# Designing a minibinder for a bacterial enoyl-CoA hydratase/isomerase family protein

Target sequence: MDLSGSRAASGPPASPPASSGPGDTRTAMFPSQRVIRTLWELEKPTLAAVNGVAAGLGAHLAHACDLVLAAADARFIEVFVRRGIAVDAGGAFLLPRHVGLHKAKELVFFGDDLPAADAERLGLVNKVVAAAELEATAREWAERLARGPTFALGLSKRLLNRSLDADLATCFSEEAFTQALVAQSDDMREGIRAFMEKRPPAFRGR

Starting binder sequence: DKSLFPSVDDDSGDSIVVIERISVSEDNPVLLIGINMKNDNSSAIDPDYILDLDPGERVIITIDEDGDVTIDIES

Structure prediction before any mutation:
Amino acid sequence: MDLSGSRAASGPPASPPASSGPGDTRTAMFPSQRVIRTLWELEKPTLAAVNGVAAGLGAHLAHACDLVLAAADARFIEVFVRRGIAVDAGGAFLLPRHVGLHKAKELVFFGDDLPAADAERLGLVNKVVAAAELEATAREWAERLARGPTFALGLSKRLLNRSLDADLATCFSEEAFTQALVAQSDDMREGIRAFMEKRPPAFRGR
Amino acid sequence: DKSLFPSVDDDSGDSIVVIERISVSEDNPVLLIGINMKNDNSSAIDPDYILDLDPGERVIITIDEDGDVTIDIES
Repeated sequence: MDLSGSRAASGPPASPPASSGPGDTRTAMFPSQRVIRTLWELEKPTLAAVNGVAAGLGAHLAHACDLVLAAADARFIEVFVRRGIAVDAGGAFLLPRHVGLHKAKELVFFGDDLPAADAERLGLVNKVVAAAELEATAREWAERLARGPTFALGLSKRLLNRSLDADLATCFSEEAFTQALVAQSDDMREGIRAFMEKRPPAFRGR
Repeated sequence: DKSLFPSVDDDSGDSIVVIERISVSEDNPVLLIGINMKNDNSSAIDPDYILDLDPGERVIITIDEDGDVTIDIES
């Protein structure tokens, strides 16, 4: 991408202050909201590896991924209260889905550092590893996912992410239509063939 | 050779996000996202950095303490 140029260098007279008016503040959130939505809705697996700190948007990037690894010394911080602002960038959507509403409020209201071990206990992190092992473990998990049937995995992600906002009948209808699409995939045919032939499947993601 | 956490000066206060497309086959992307975001002022990550990666390509987004963004694309 060739957007390294400063927006101020080419830009309109738009003020950089986040507080120039309510309309400017609202639209200034749109880029971070789009990133979070893109990760949440992407129909392929996403894996976050948190090394060091994940503050604000950084925490929410991790929470929007499908799986999360963290270094043992990593910390997650809902810093918004430290600046006197409301939680944004998808935090109010993501946090209660992972930890329930009481813990989400505790994290948001106090803005305290959340150590990786506590994040794992709460369900925000799938696995904590030593910092020296984080990159190797993350690449191993990502490659294992990439060898999987990522077409079906992406659609399973869609079903799971939508389930908390739908009733049972809607969830069942969506999974039946989704499975009808998966039944047309090369990966389903390969999965069945490999099982019958007692060999590992070679999925292509389609 | 490609580190998910490229060296930055640990005392710099810079935030880094690395987004890498992992593929075993041509149609099989998985996104691996390395996160070390020390500051809370970043709003400059654009979803196009996520959506437009080629297989094996990565974006390194560095955000300094003033919120200035540097973007490097590597293959």

The site centers on the target's strand from Thr46 to Ala55, which pairs with the binder's second strand. Target helices flank it, carrying Thr38, Leu61, Arg139 and Ala146.

All structures here are modelled, and every effect on binding is a computed judgment rather than a measurement. Each variant applies mutations to the parent, the best binder so far.

## 1. I35K/S42D

Binder Ile35 packs against target Val50, Ala54, Gly58, Leu61 and Ala62, while binder Ser42 grazes Leu57. What happens when both become charged?

Prediction: The variant is strongly deleterious. Lys35 keeps the strand pairing but packs only against Val50 and Gly58, and Asp42 still grazes Leu57. Burying a charge among nonpolar residues is the likely cost.

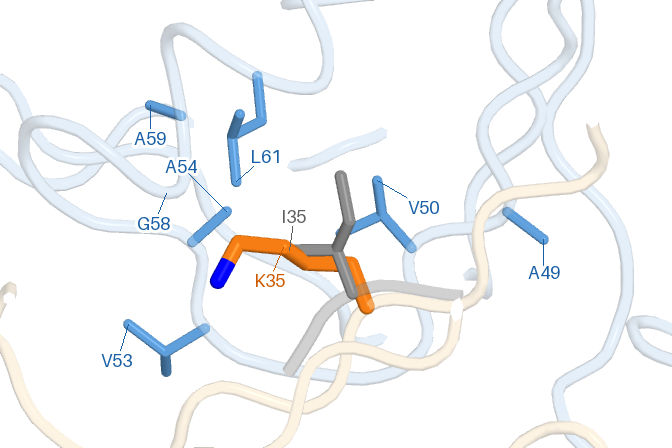
I35K near target Val50, Gly58 and Leu61, with the old side chain gray, the new one orange and target residues blue. These views use one predicted model apiece and draw its polar contacts as dashes; the text counts only contacts that most of the models share.

## 2. K2R/V30A

Binder Lys2 hydrogen-bonds through its backbone to target Arg139, and binder Val30 touches Pro45, Ala142, Leu145 and Ala146. How do arginine and alanine compare?

Prediction: The pair comes out ahead and becomes the parent. Arg2 keeps the bond, Ala30 touches only Leu145 and Ala146, and binder Asn28 gains a bond to Thr150's backbone. These contacts do not clearly explain the gain.

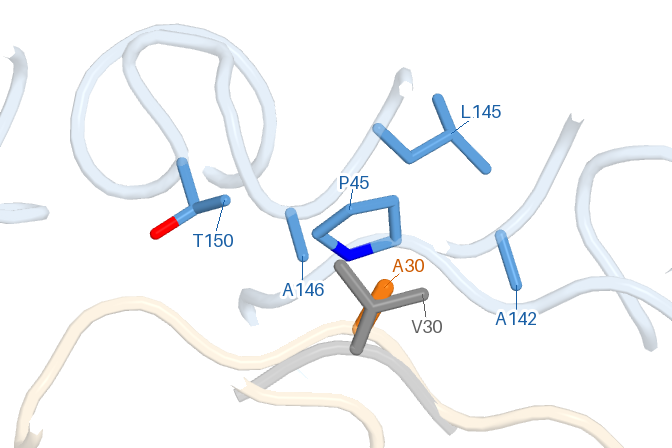
V30A beside target Pro45, Ala142, Leu145 and Ala146.

## 3. L4I/I33P

Binder Leu4 contacts target Glu135. Binder Ile33 packs against Leu39 and pairs with the backbones of Leu47 and Ala49. What do these replacements do?

Prediction: They severely destabilize the complex, and no reliable binding arrangement emerges. Proline lacks a backbone NH, so it probably interrupts the strand pairing.

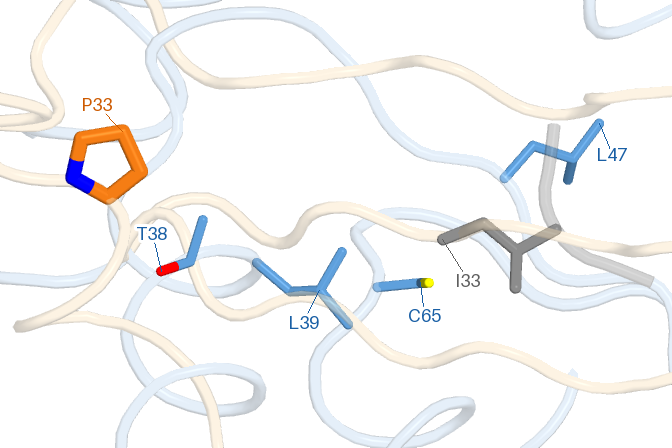
I33P overlaid on the parent's pose, near target Leu39 and Leu47.

## 4. P29T/N39E

Binder Pro29 rests against target Lys44, and binder Asn39 brushes Ala55. How do threonine and glutamate fare?

Prediction: The variant is beneficial and becomes the parent, retaining K2R/V30A. Thr29 still touches Lys44, while Glu39 takes over a salt bridge to target Arg83 from binder Asp40. Binder Asp27 and Asn28 gain backbone bonds to Lys44 and Arg204, respectively. Removing proline may let this segment settle, but neither mutation is tested alone.

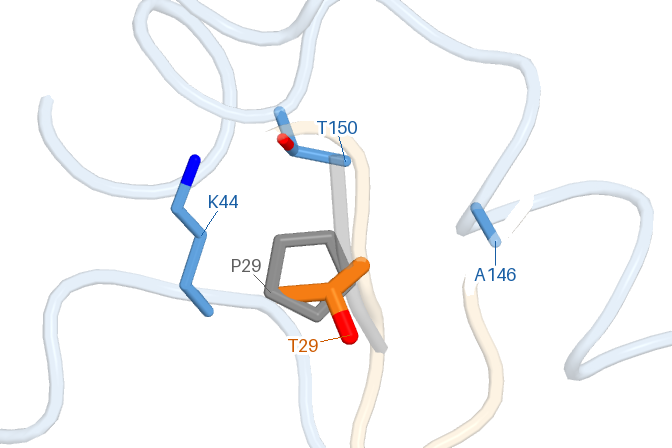
P29T near target Lys44, Ala146 and Thr150.

## 5. S43H/D72E

Neither Ser43 nor Asp72 of the binder contacts the target consistently. Does enlarging them matter?

Prediction: The effect is neutral, so the parent stays. His43 finds no lasting partner and Glu72 only skims target Arg7, as expected of peripheral positions.

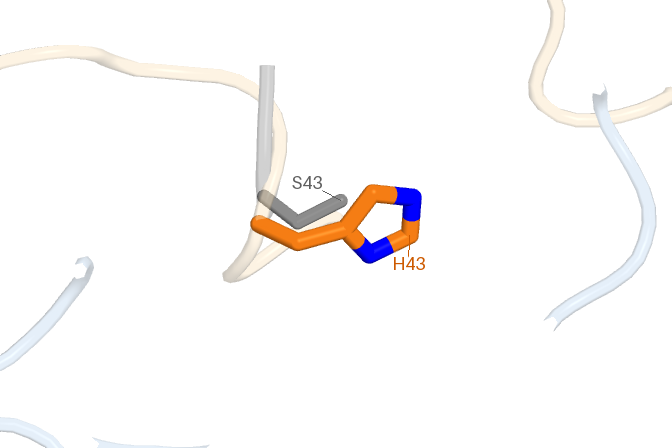
S43H, with no target residue close enough to draw.

## 6. S3K/N41F

Binder Ser3 hydrogen-bonds to target Glu135, while binder Asn41 has no regular partner. What do lysine and phenylalanine bring?

Prediction: The variant finishes level with the parent. Lys3 merely brushes Glu135 and Arg139, and Phe41 packs against target Arg7. The serine's bond may be dispensable, or new packing may offset its loss.

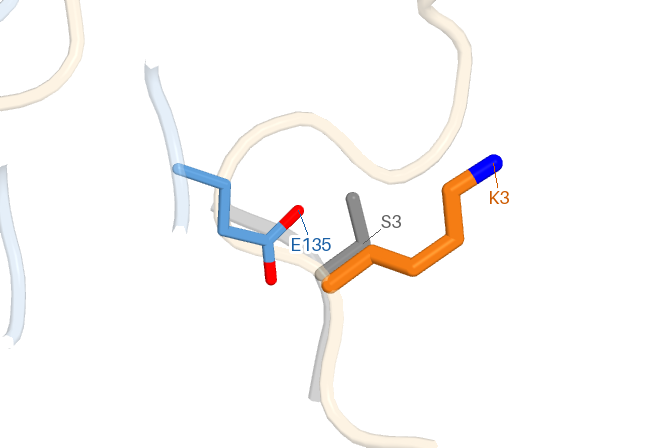
S3K beside target Glu135.

## 7. I50R/L51A

On the binder's helix, Ile50 packs against target Thr38 and Leu39, and Leu51 against Thr38. How does the complex respond to arginine and alanine?

Prediction: The variant falls far behind, and the binder shifts. Both new residues contact the target's N-terminus instead, with Arg50 forming a salt bridge to Asp2. Losing the hydrophobic patch probably outweighs these new bonds.

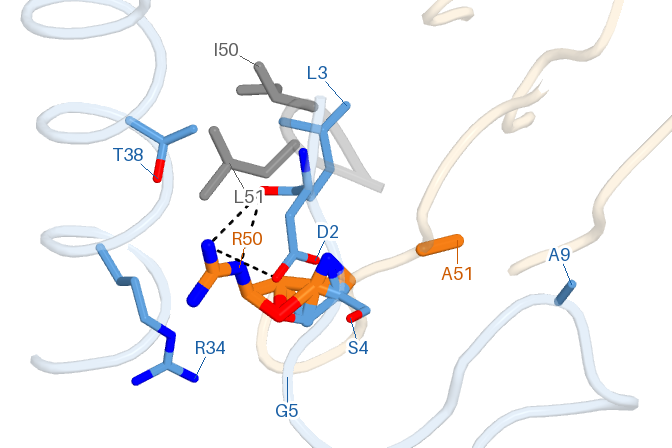
I50R/L51A with the parent overlaid on the variant's pose, near target Asp2, Leu3, Ser4 and Thr38.

## 8. R2L/F5M

Binder Arg2 has its backbone bond to target Arg139, and binder Phe5 nestles against Ala49, Asn51 and Leu134. What is the effect of leucine and methionine?

Prediction: The pair is deleterious. Leu2 loses the bond, while Met5 keeps the ring's partners and adds Glu135. Either the lost bond or a flexible chain replacing a rigid ring could be responsible.

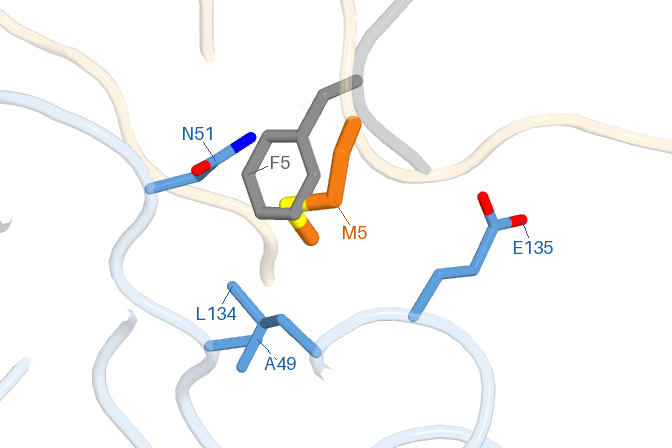
F5M among target Ala49, Asn51, Leu134 and Glu135.

## 9. S3E/F5Y

Binder Ser3 bonds to target Glu135, and binder Phe5 sits against Ala49, Asn51 and Leu134. What follows from adding a negative charge and a ring hydroxyl?

Prediction: The mutations destabilize the complex. Glu3 has no stable contact, Tyr5 only grazes Glu135, and binder Arg2 loses its bond. Repulsion from Glu135 or a poorly accommodated hydroxyl may dislodge the binder's N-terminal loop.

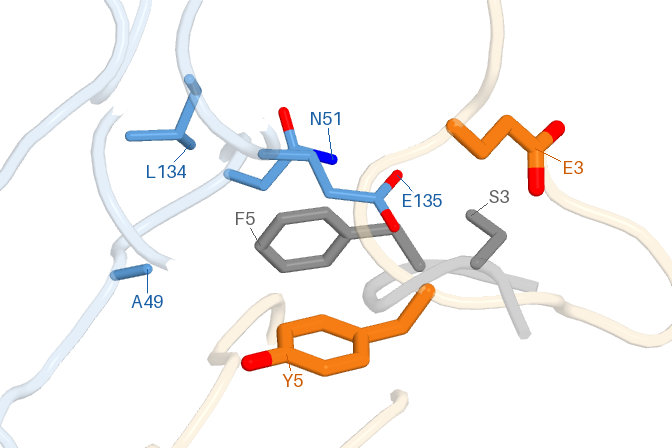
S3E/F5Y near target Ala49, Asn51, Leu134 and Glu135.

## 10. A30M/E39M

Binder Ala30 touches target Pro45 and Ala146, and binder Glu39 pairs with Arg83. How do two methionines perform?

Prediction: The result is neutral. Met30 additionally reaches Thr46, Leu47, Ala142 and Leu145, while Met39 loses the salt bridge. The effects may cancel, or both positions may simply be tolerant.

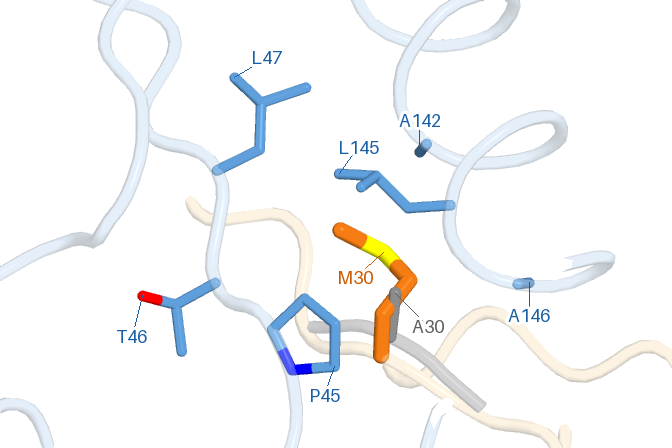
A30M among target Pro45, Leu47, Ala142, Leu145 and Ala146.

## 11. R2K/N28S

Binder Arg2 bonds to target Arg139, while binder Asn28 hydrogen-bonds to Ala146, Gly148, Thr150 and the segment from Phe203 to Gly205. What changes with lysine and serine?

Prediction: The variant ties with the parent. Lys2 keeps the backbone bond, and Ser28 bonds to the backbones of Phe203, Arg204 and Gly205. A small polar residue apparently suffices.

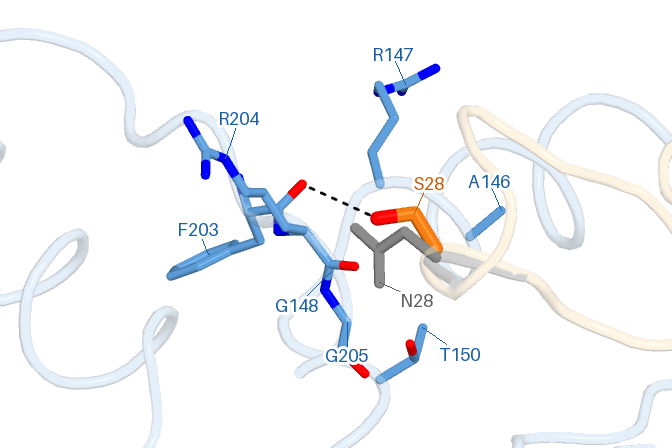
N28S near target Thr150, Phe203, Arg204 and Gly205.

## 12. N28Y/E39N

Binder Asn28 bonds to target loops around Thr150 and Arg204, and binder Glu39 pairs with Arg83. Where do tyrosine and asparagine leave the design?

Prediction: It comes out behind. Tyr28 packs against Ala146, Arg147, Phe203 and Arg204 but bonds only to Phe203, and Asn39 loses the salt bridge. Since variant 10 tolerates losing that bridge, the bulky tyrosine is the likelier cause.

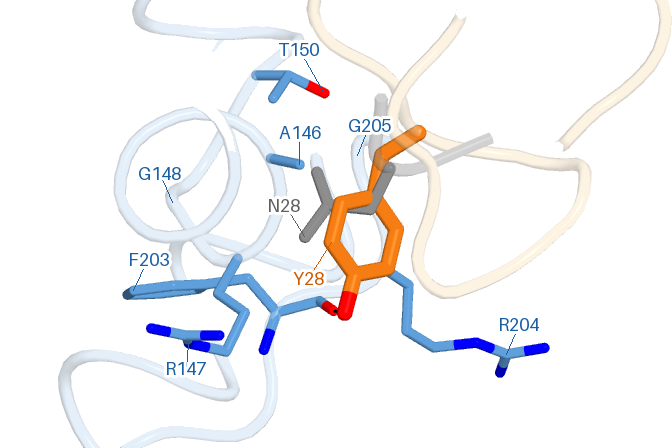
N28Y near target Ala146, Arg147, Phe203 and Arg204.

## 13. S3K/V24P

Binder Ser3 bonds to target Glu135, and Val24, on the binder's first strand, touches Ala146 and Arg147. What do lysine and proline do here?

Prediction: Together they are neutral. Lys3 again loses the bond, and Pro24 keeps both contacts. Unlike position 33, this position makes no backbone bonds to the target, which may explain its tolerance.

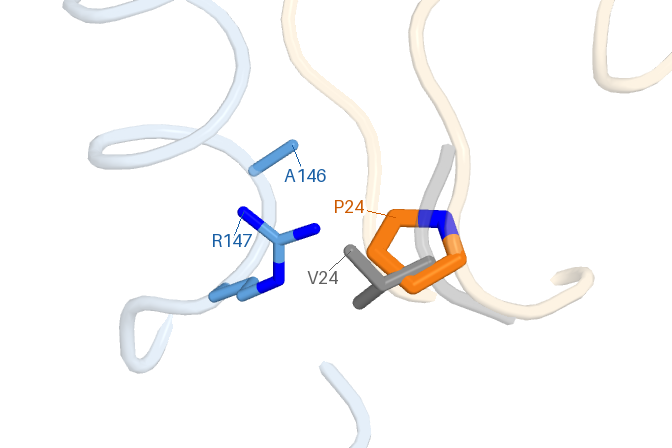
V24P beside target Ala146 and Arg147.

## 14. E20Y/I35Y

Binder Glu20 forms a salt bridge with target Arg139, and binder Ile35 packs against Val50, Gly58, Leu61 and Ala62. How do two tyrosines compare?

Prediction: The variant is deleterious. Tyr20 only brushes Arg139, while Tyr35 keeps most of the packing and bonds to the backbones of Gly58 and Ala62. The lost charge pair or crowding by the ring could account for this.

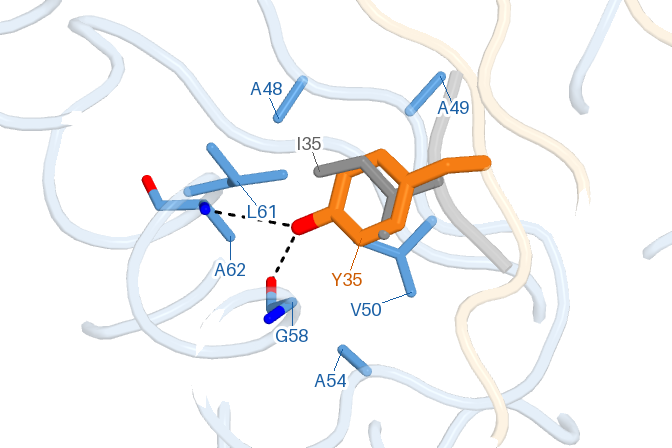
I35Y among target Val50, Ala54, Gly58, Leu61 and Ala62.

## 15. M37A/D40S

Binder Met37 pairs with target Val53 and Ala55 and touches Gly58. Binder Asp40 contacts Gly56 and Leu57 and lies near the like-charged Asp88. What does shortening both do?

Prediction: The variant is on a par with the parent. Ala37 keeps the backbone pairing, which probably matters more than its side chain. Ser40 gives up a hydrogen bond but also removes a possible repulsion.

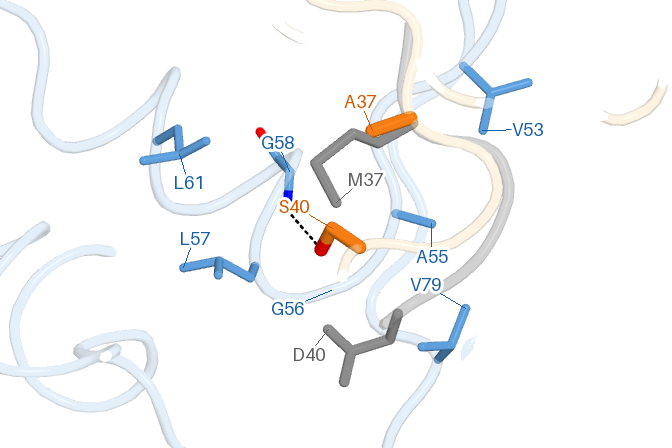
M37A/D40S near target Val53, Ala55, Leu57 and Gly58.

## 16. V17T/E20V

Binder Val17 lightly touches target Leu61, and binder Glu20 pairs with Arg139. What is the effect of threonine and valine?

Prediction: The pair is strongly destabilizing, and the binder moves. Neither new residue holds a target contact. As in variant 14, the Arg139 salt bridge disappears, though a polar threonine might also disturb the binder's own packing.

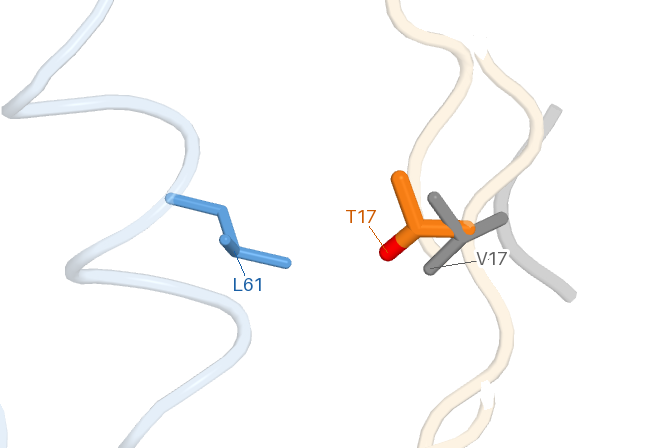
V17T near target Leu61.

## 17. N36D/D66E

Binder Asn36 touches target Asn51 and bonds to Val53's backbone, while binder Asp66 has no lasting contact. How do these mutations fare?

Prediction: They are neutral. Asp36 preserves both contacts, probably thanks to its similar shape, and Glu66 remains unengaged.

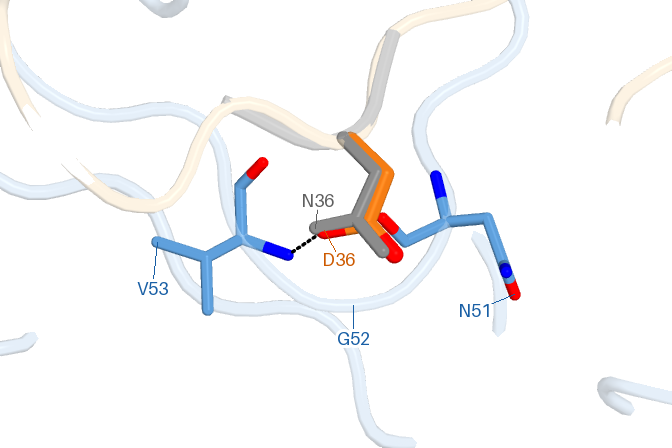
N36D beside target Asn51, Gly52 and Val53.

## The resulting design

Variant 4 is the best overall. It carries K2R/P29T/V30A/N39E and comes out ahead of the starting binder, with a confidently predicted interface.

Final sequence: DRSLFPSVDDDSGDSIVVIERISVSEDNTALLIGINMKEDNSSAIDPDYILDLDPGERVIITIDEDGDVTIDIES

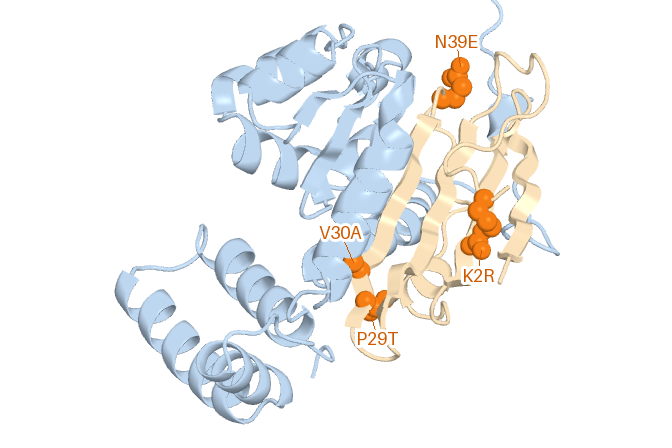
The whole final complex, with the target pale blue, the binder pale orange and the side chains that differ from the start as orange spheres.

## What the predictions favor

Because mutations come in pairs, single-position lessons are inferences. The predictions favor an unbroken binder strand, with positions 31, 33, 35 and 37 pairing along target Pro45 to Ala55. Around it they favor hydrophobic side chains: isoleucine at 35 toward Val50 and Leu61, isoleucine and leucine at 50 and 51 against Thr38, and phenylalanine at 5 near Leu134.

Among polar binder positions, they favor glutamate at 20 opposite target Arg139, a small hydrogen-bonding residue at 28, and arginine or lysine at 2. Thr29, Ala30 and Glu39 belong to the improved pairs, although methionines at 30 and 39 are tolerated together.

They disfavor proline at 33, a positive charge at 35 or 50, glutamate at 3 beside target Glu135, and tyrosine at 5, 28 or 35. Extra contacts alone do not ensure better predicted binding.